Interviewer: The target is a bacterial protein containing a pyridoxamine 5'-phosphate oxidase N-terminal domain. Its sequence is: MTFPKSKPIPAECHDILKDRPTGHLATLHPNGRLTVNPVSPMFDGQHVRISTVKSRQKYKNLVADPRIAISIPHRNNPNRYVEIRGIAELTDDVDRSFVNSIARHYMNVDVYPFDKPGDERATITIHAEQVLSPDIPLAAAPPGAPDRGRDHGKKKPM

The starting design, a 74-residue minibinder, is: SLHSDTDDPEELRATAEKIMKEKKVNAKKVMEQMIKDAKEEAKTNGKMTPADLAAKIAYAHEAFKYMLKYLLFY

Structure prediction before any mutation:
Amino acid sequence: MTFPKSKPIPAECHDILKDRPTGHLATLHPNGRLTVNPVSPMFDGQHVRISTVKSRQKYKNLVADPRIAISIPHRNNPNRYVEIRGIAELTDDVDRSFVNSIARHYMNVDVYPFDKPGDERATITIHAEQVLSPDIPLAAAPPGAPDRGRDHGKKKPM
Amino acid sequence: SLHSDTDDPEELRATAEKIMKEKKVNAKKVMEQMIKDAKEEAKTNGKMTPADLAAKIAYAHEAFKYMLKYLLFY
């Protein structure tokens, strides 16, 4: 399966994504019900990725309908966040290298310790179609700069 | 699982409590093993200072705190 090229995540948001944030992931049940739950997103400079077990509802939802959204607030400033809307790519994490990378980043441990025997890990890669960051400036603008409150999403469909 | 389609609030709460209890026990064991490993290294590594050992023990306690913080996220 070929995925469309992901929209870039603005550099002004990268600190939010790298500082061990909580993300709130939305997926769609085949019956139309929305689900939203907290996750630990991993950002590699291009994509936001999440680890899941294949028996979880979020995985099953994404197999049936790959549309995905995530809201990622700044860990310490609730006025800053990034929202990513896009399409999920699902890949197997057979050697568990991805879930262990999350455990190392978020938990200071080299091996994720909480799976049951037989749990199968998958990696969710979000291919961004829209990236929204609110009008609050991420850095001070020079004096006289126009329109500091500009919404990044005004240039993209929402 | 915790993310199943059950609508019974008491079943959801009981399942979450069981999972949290089991994970807390496991998180404590992971921390204790990290501390044990650091103490064993201190016995065998002549370059390791008392400050180095204290730092590794603090790192293990941080790992415990973070494991508890993220128990239900995965």

What site does it occupy?

Designer: Two binder helices lie against target M107, N108, V109, P113 and F114, while the binder's C-terminal end reaches target T22, S40 and R56. Every structure and binding outcome here is computed, and nothing is measured.

Interviewer: Tell me whether Y74->V improves affinity.

Designer: Yes, predicted affinity improves greatly, and this variant becomes the incumbent. The terminal tyrosine hydrogen-bonds to target S40 and touches I102, M107 and Y112. Valine keeps I102, Y112 and a backbone hydrogen bond to target R56, adding another to R121. Binder F73 now pairs with S40 backbone to backbone, so the smaller residue may let the tail settle better.

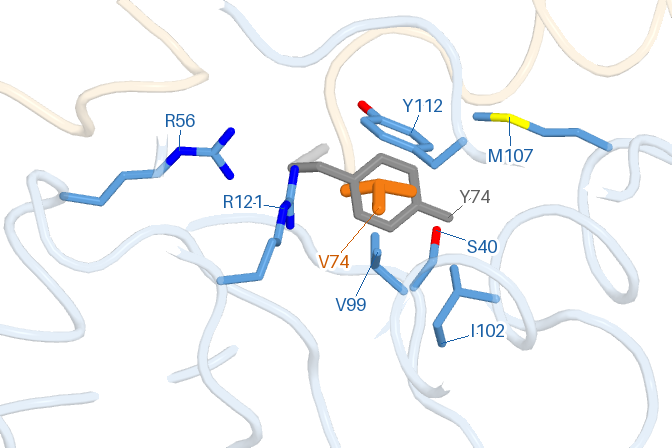
Y74->V, with the old side chain gray, the new one orange and target residues, including S40, R56, I102 and R121, blue. Throughout, dashed lines are the polar contacts of just the one model drawn; the discussion ignores those that don't recur across predictions.

Interviewer: Suppose F73->Y were present. Would the binder be poorer?

Designer: No, it is predicted to be about as good, and the incumbent stays. At the end of helix 2, either ring rests against target T22, P38 and V39, with the backbone bond to S40 intact. The hydroxyl finds no partner.

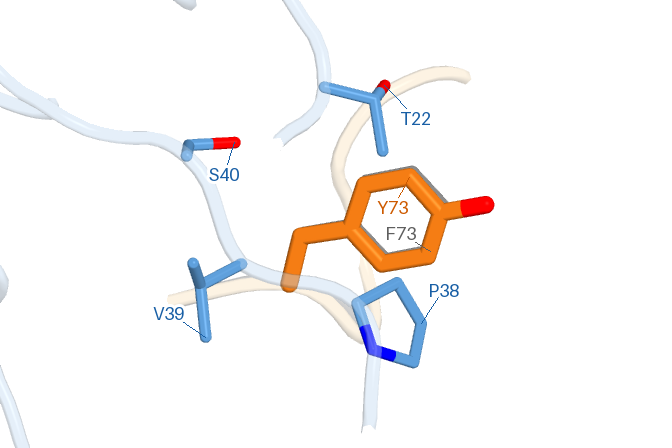
F73->Y beside target T22, P38, V39 and S40.

Interviewer: Can I order S4->D without losing binding?

Designer: Yes, predicted binding holds steady. This serine in the N-terminal loop only grazes target R56 and Q57. Aspartate forms a salt bridge with target K58, but without a clear benefit, so serine stays.

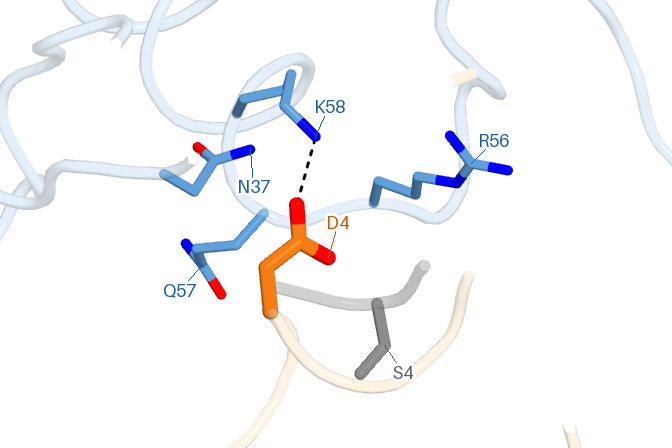
S4->D near target R56, Q57 and K58.

Interviewer: Do H3->D, Y59->H, M67->Y and Y70->G together improve affinity?

Designer: No, predicted affinity drops sharply, and no reliable bound arrangement emerges. In the incumbent, H3 meets target R56, Y59 meets N108, M67 spans M107, V109 and F114, and Y70 touches Y106. Replacing flexible methionine with a ring or putting glycine in helix 2 could be costly, but neither is isolated.

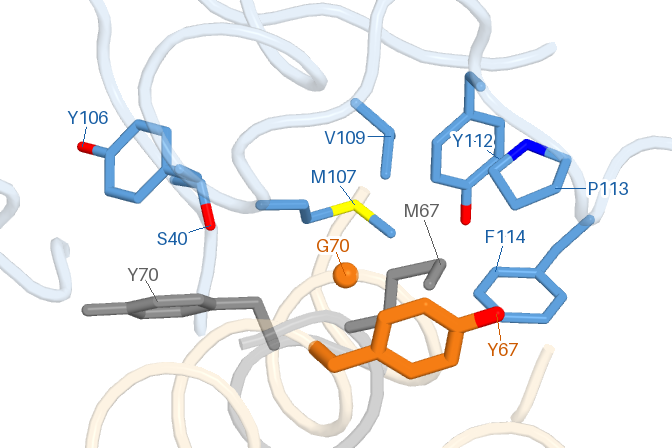
M67->Y and Y70->G near target Y106, M107, V109 and F114.

Interviewer: Suppose H3->D, K23->A, V25->K and A27->V were present. Would binding be poorer?

Designer: Yes, it is predicted to be poorer. Binder position 3 exchanges target R56 for contacts including a K58 salt bridge. In helix 1, positions 23 and 27 still touch target F114, and 25 still has no consistent partner. These contacts don't explain the decline.

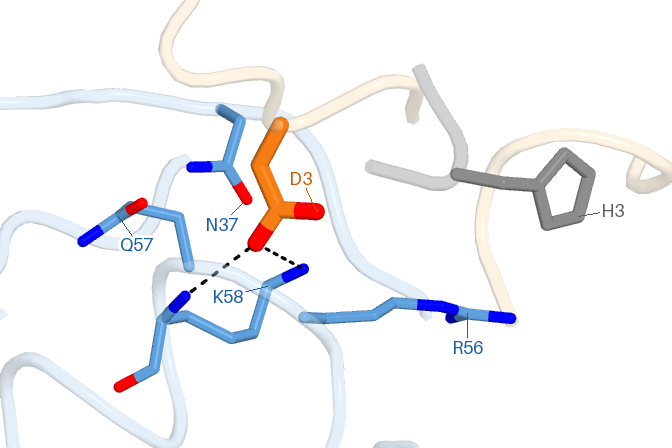
H3->D near target N37, R56, Q57 and K58.

Interviewer: Can I order N26->Y, V30->L, M67->S and F73->N together without losing binding?

Designer: No, expect a large loss, with no dependable placement on the target. Binder N26 hydrogen-bonds to the backbone of target P113, V30 touches that proline, M67 covers a hydrophobic patch, and F73 lies against target P38 and V39. With all four replaced, no single substitution takes the blame.

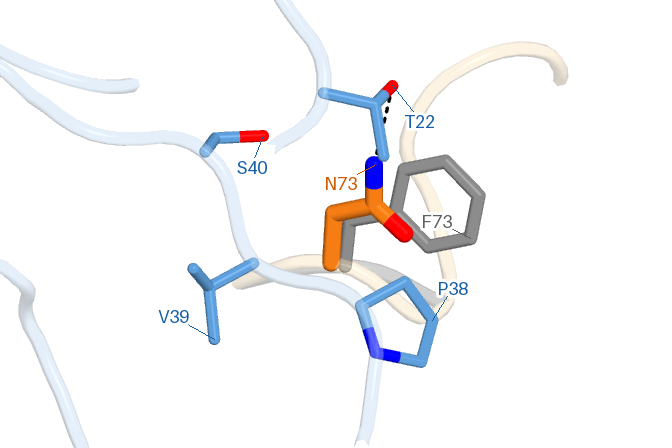
F73->N beside target T22, P38, V39 and S40.

Interviewer: Tell me whether S4->Q improves affinity.

Designer: No, predicted affinity is steady, and the incumbent stays. Serine brushes target R56 and Q57, and glutamine brushes only Q57, so a longer polar side chain adds little.

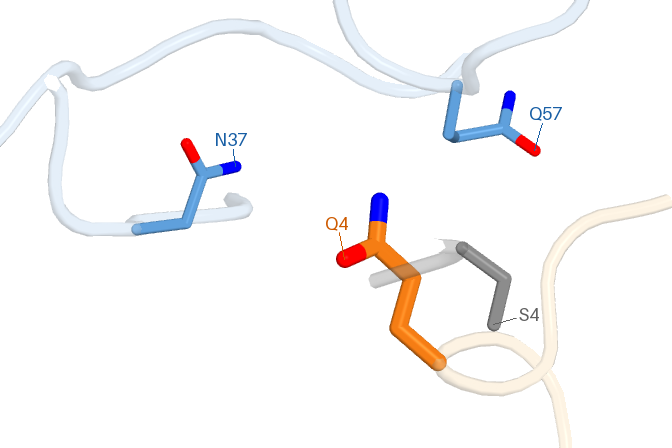
S4->Q near target N37 and Q57.

Interviewer: Suppose it carried D5->P. Would it bind more poorly?

Designer: No, about as well in the prediction, so aspartate stays. Both residues only skim target Q57, and this binder loop apparently accepts proline's restricted backbone.

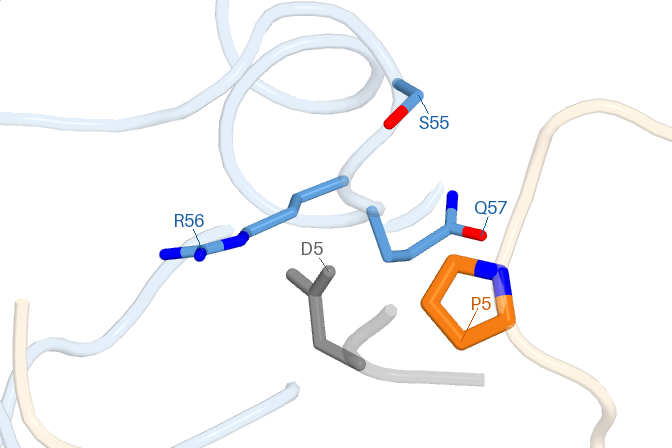
D5->P near target S55, R56 and Q57.

Interviewer: Can I order A27->G without worrying about binding?

Designer: No, predicted binding falls steeply, leaving the complex uncertain. Alanine's methyl group rests on target F114. Glycine removes that group and is a poor helix former, and either effect could matter.

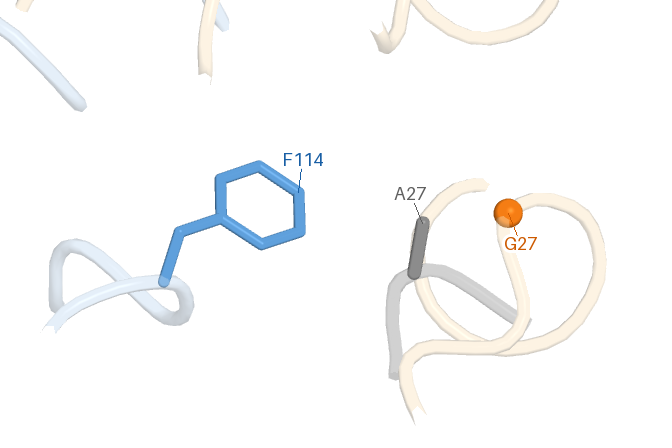
A27->G beside target F114.

Interviewer: Does L71->Q improve affinity?

Designer: No, computed affinity is far lower, and the binder has no convincing position. Leucine in helix 2 contacts target F114, and a polar amide probably suits that hydrophobic spot poorly.

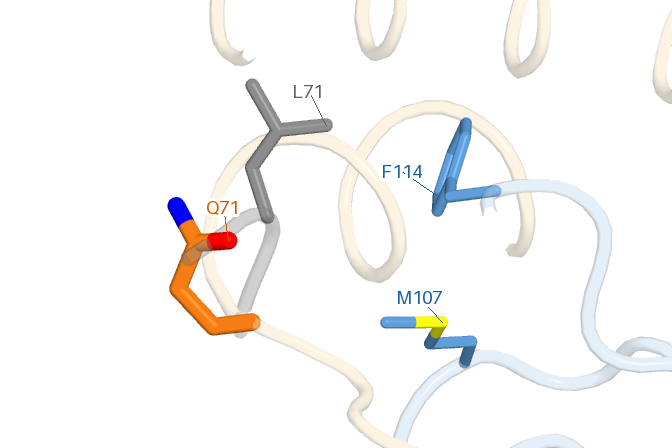
L71->Q near target M107 and F114.

Interviewer: Suppose D5->W were present. Would the binder be poorer?

Designer: Yes, it is predicted to be much poorer. Aspartate hardly reaches target Q57, whereas tryptophan lies against target H29. The large ring may draw the loop into a less useful arrangement, though that contact alone doesn't explain the loss.

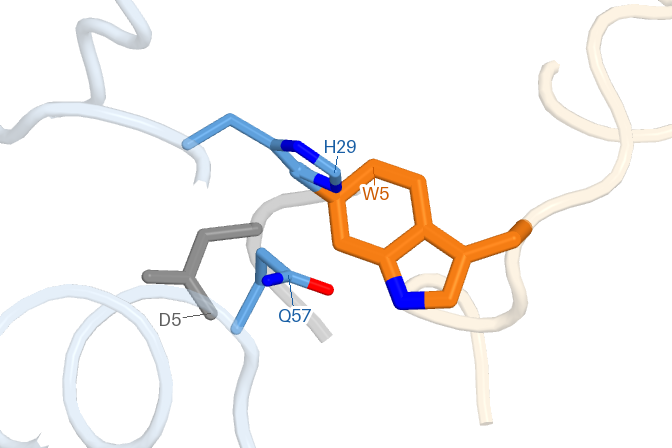
D5->W near target H29 and Q57.

Interviewer: Can I order S4->I and keep binding?

Designer: No, expect a severe drop, with no well-defined complex. Serine's faint contacts with target R56 and Q57 don't account for it. Since aspartate and glutamine are tolerated, this loop position may dislike a hydrophobic side chain branched near the backbone.

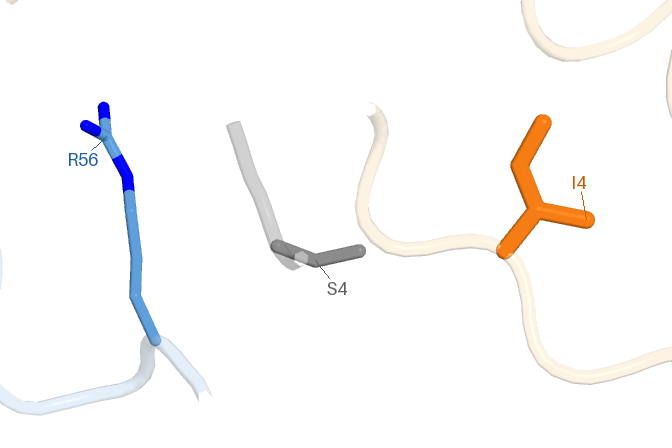
S4->I near target R56.

Interviewer: Tell me whether A27->L improves affinity.

Designer: No, modelled affinity drops greatly, and the binder's placement becomes unreliable. Leucine probably needs more room than alanine occupies against target F114. With glycine also faring badly, the acceptable size range looks narrow.

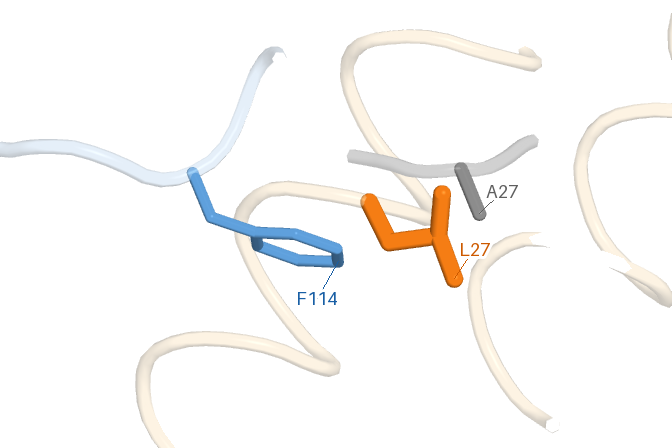
A27->L beside target F114.

Interviewer: Suppose L71->V were present. Would the binder be poorer?

Designer: No, it is predicted to be better, and this variant becomes the incumbent. Valine keeps leucine's contact with target F114, while binder Y70 gains one with target M107. Unlike glutamine, valine stays hydrophobic, and its shorter reach may let helix 2 fit more closely.

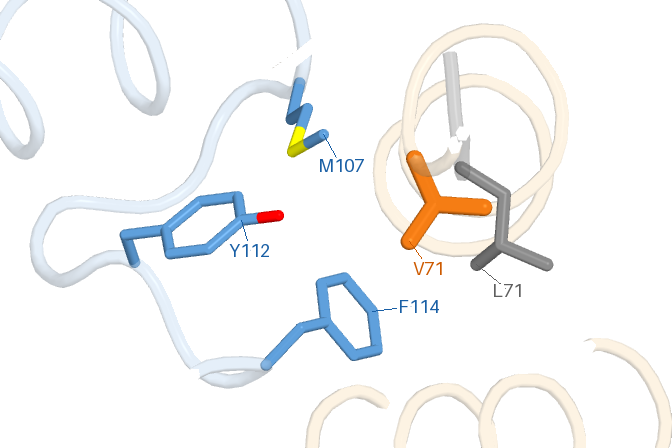
L71->V near target M107, Y112 and F114.

Interviewer: Can I order H3->D, N26->K, Y66->L and F73->N together without losing binding?

Designer: Yes, binding is expected to improve, and all four join the incumbent. Binder N73 keeps phenylalanine's backbone bond and adds hydrogen bonds to target T22 and S40, whose hydroxyls suit an amide. Binder K26 lies against target P113 and F114, where the preceding incumbent's asparagine meets only F114.

Binder L66 retains tyrosine's contacts with target M107 and N108, and position 3 goes from no stable contact to grazing target S55. Binder Y70 also gains a hydrogen bond to the backbone of target R20. The new polar bonds plausibly help, but the credit belongs to the set.

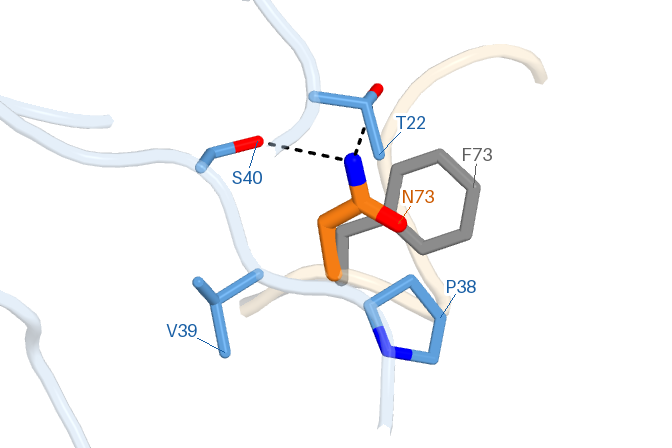
F73->N among target T22, P38, V39 and S40.

Interviewer: Does M34->W improve affinity?

Designer: No, predicted affinity falls sharply. Either residue contacts target V109 from helix 1. Binder S1 even gains a contact with target P38, and binder Y59 a bond to the backbone of target N108. The contacts leave the loss unexplained, though the rigid ring might crowd the helices.

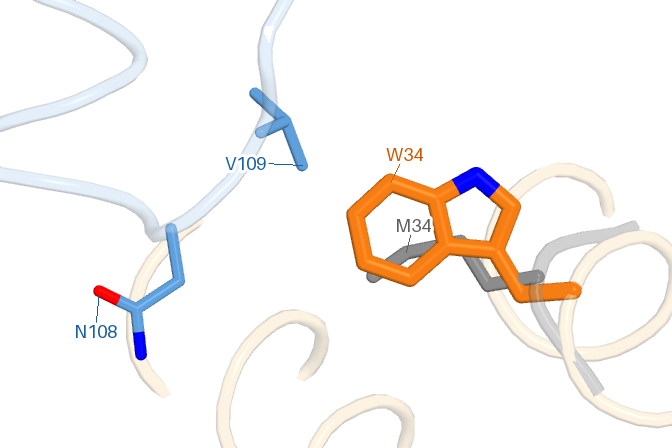
M34->W near target N108 and V109.

Interviewer: Suppose K23->Y, A27->M, M34->L and A63->L were present. Would binding be poorer?

Designer: Yes, far poorer in the prediction, so the incumbent stays. Binder M27 and L63 still touch target F114 and N108 respectively, but Y23 scarcely reaches F114 and L34 loses V109. Binder K26, Y59 and M67 also lose their packing with target P113, N108 and V109. Enlarging two alanines may push that target loop away, although no substitution is isolated.

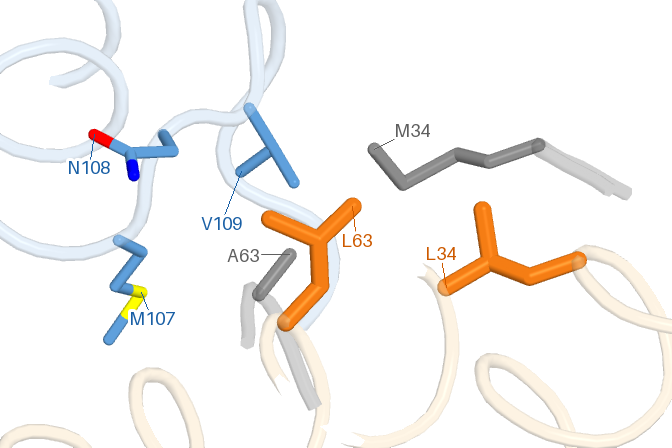
A63->L and M34->L near target M107, N108 and V109.

Interviewer: Which variant is best overall?

Designer: The one combining H3->D, N26->K, Y66->L, L71->V, F73->N and Y74->V. It is predicted to bind far better than the start, with a confidently modelled interface. Its sequence is: SLDSDTDDPEELRATAEKIMKEKKVKAKKVMEQMIKDAKEEAKTNGKMTPADLAAKIAYAHEAFKLMLKYVLNV

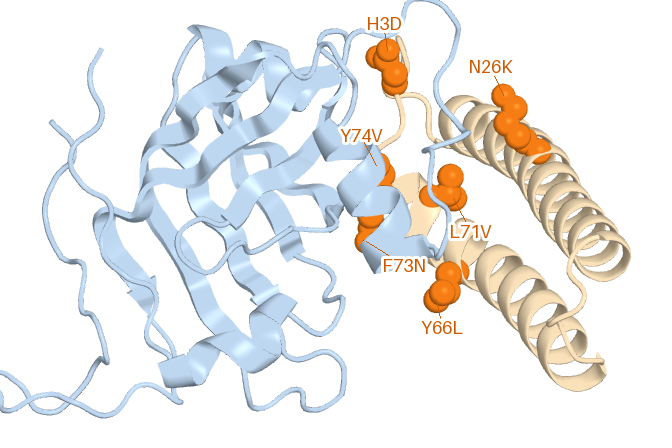
The whole final complex, with the target pale blue, the binder pale orange and side chains that differ from the start as orange spheres.

Interviewer: What does this target want from a binder?

Designer: The predictions favor compact hydrophobic side chains against target F114: alanine at binder position 27 and valine at 71. Around them, binder K23, K26, V30, M34 and M67 cover target V109, P113 and F114, while binder Y59, A63, L66 and Y70 line target Y106 to N108.

At the tail, they favor valine at 74 against target I102 and Y112, with its backbone bonded to target R56 and R121. Position 73 pairs with the backbone of target S40 and accepts phenylalanine or tyrosine, while asparagine's extra hydrogen bonds have support only in combination.

They argue against glycine or leucine at binder position 27, glutamine at 71, tryptophan at 34, and isoleucine at 4 or tryptophan at 5 in the N-terminal loop. Across these variants, a side chain's fit appears to matter more than simply adding contacts.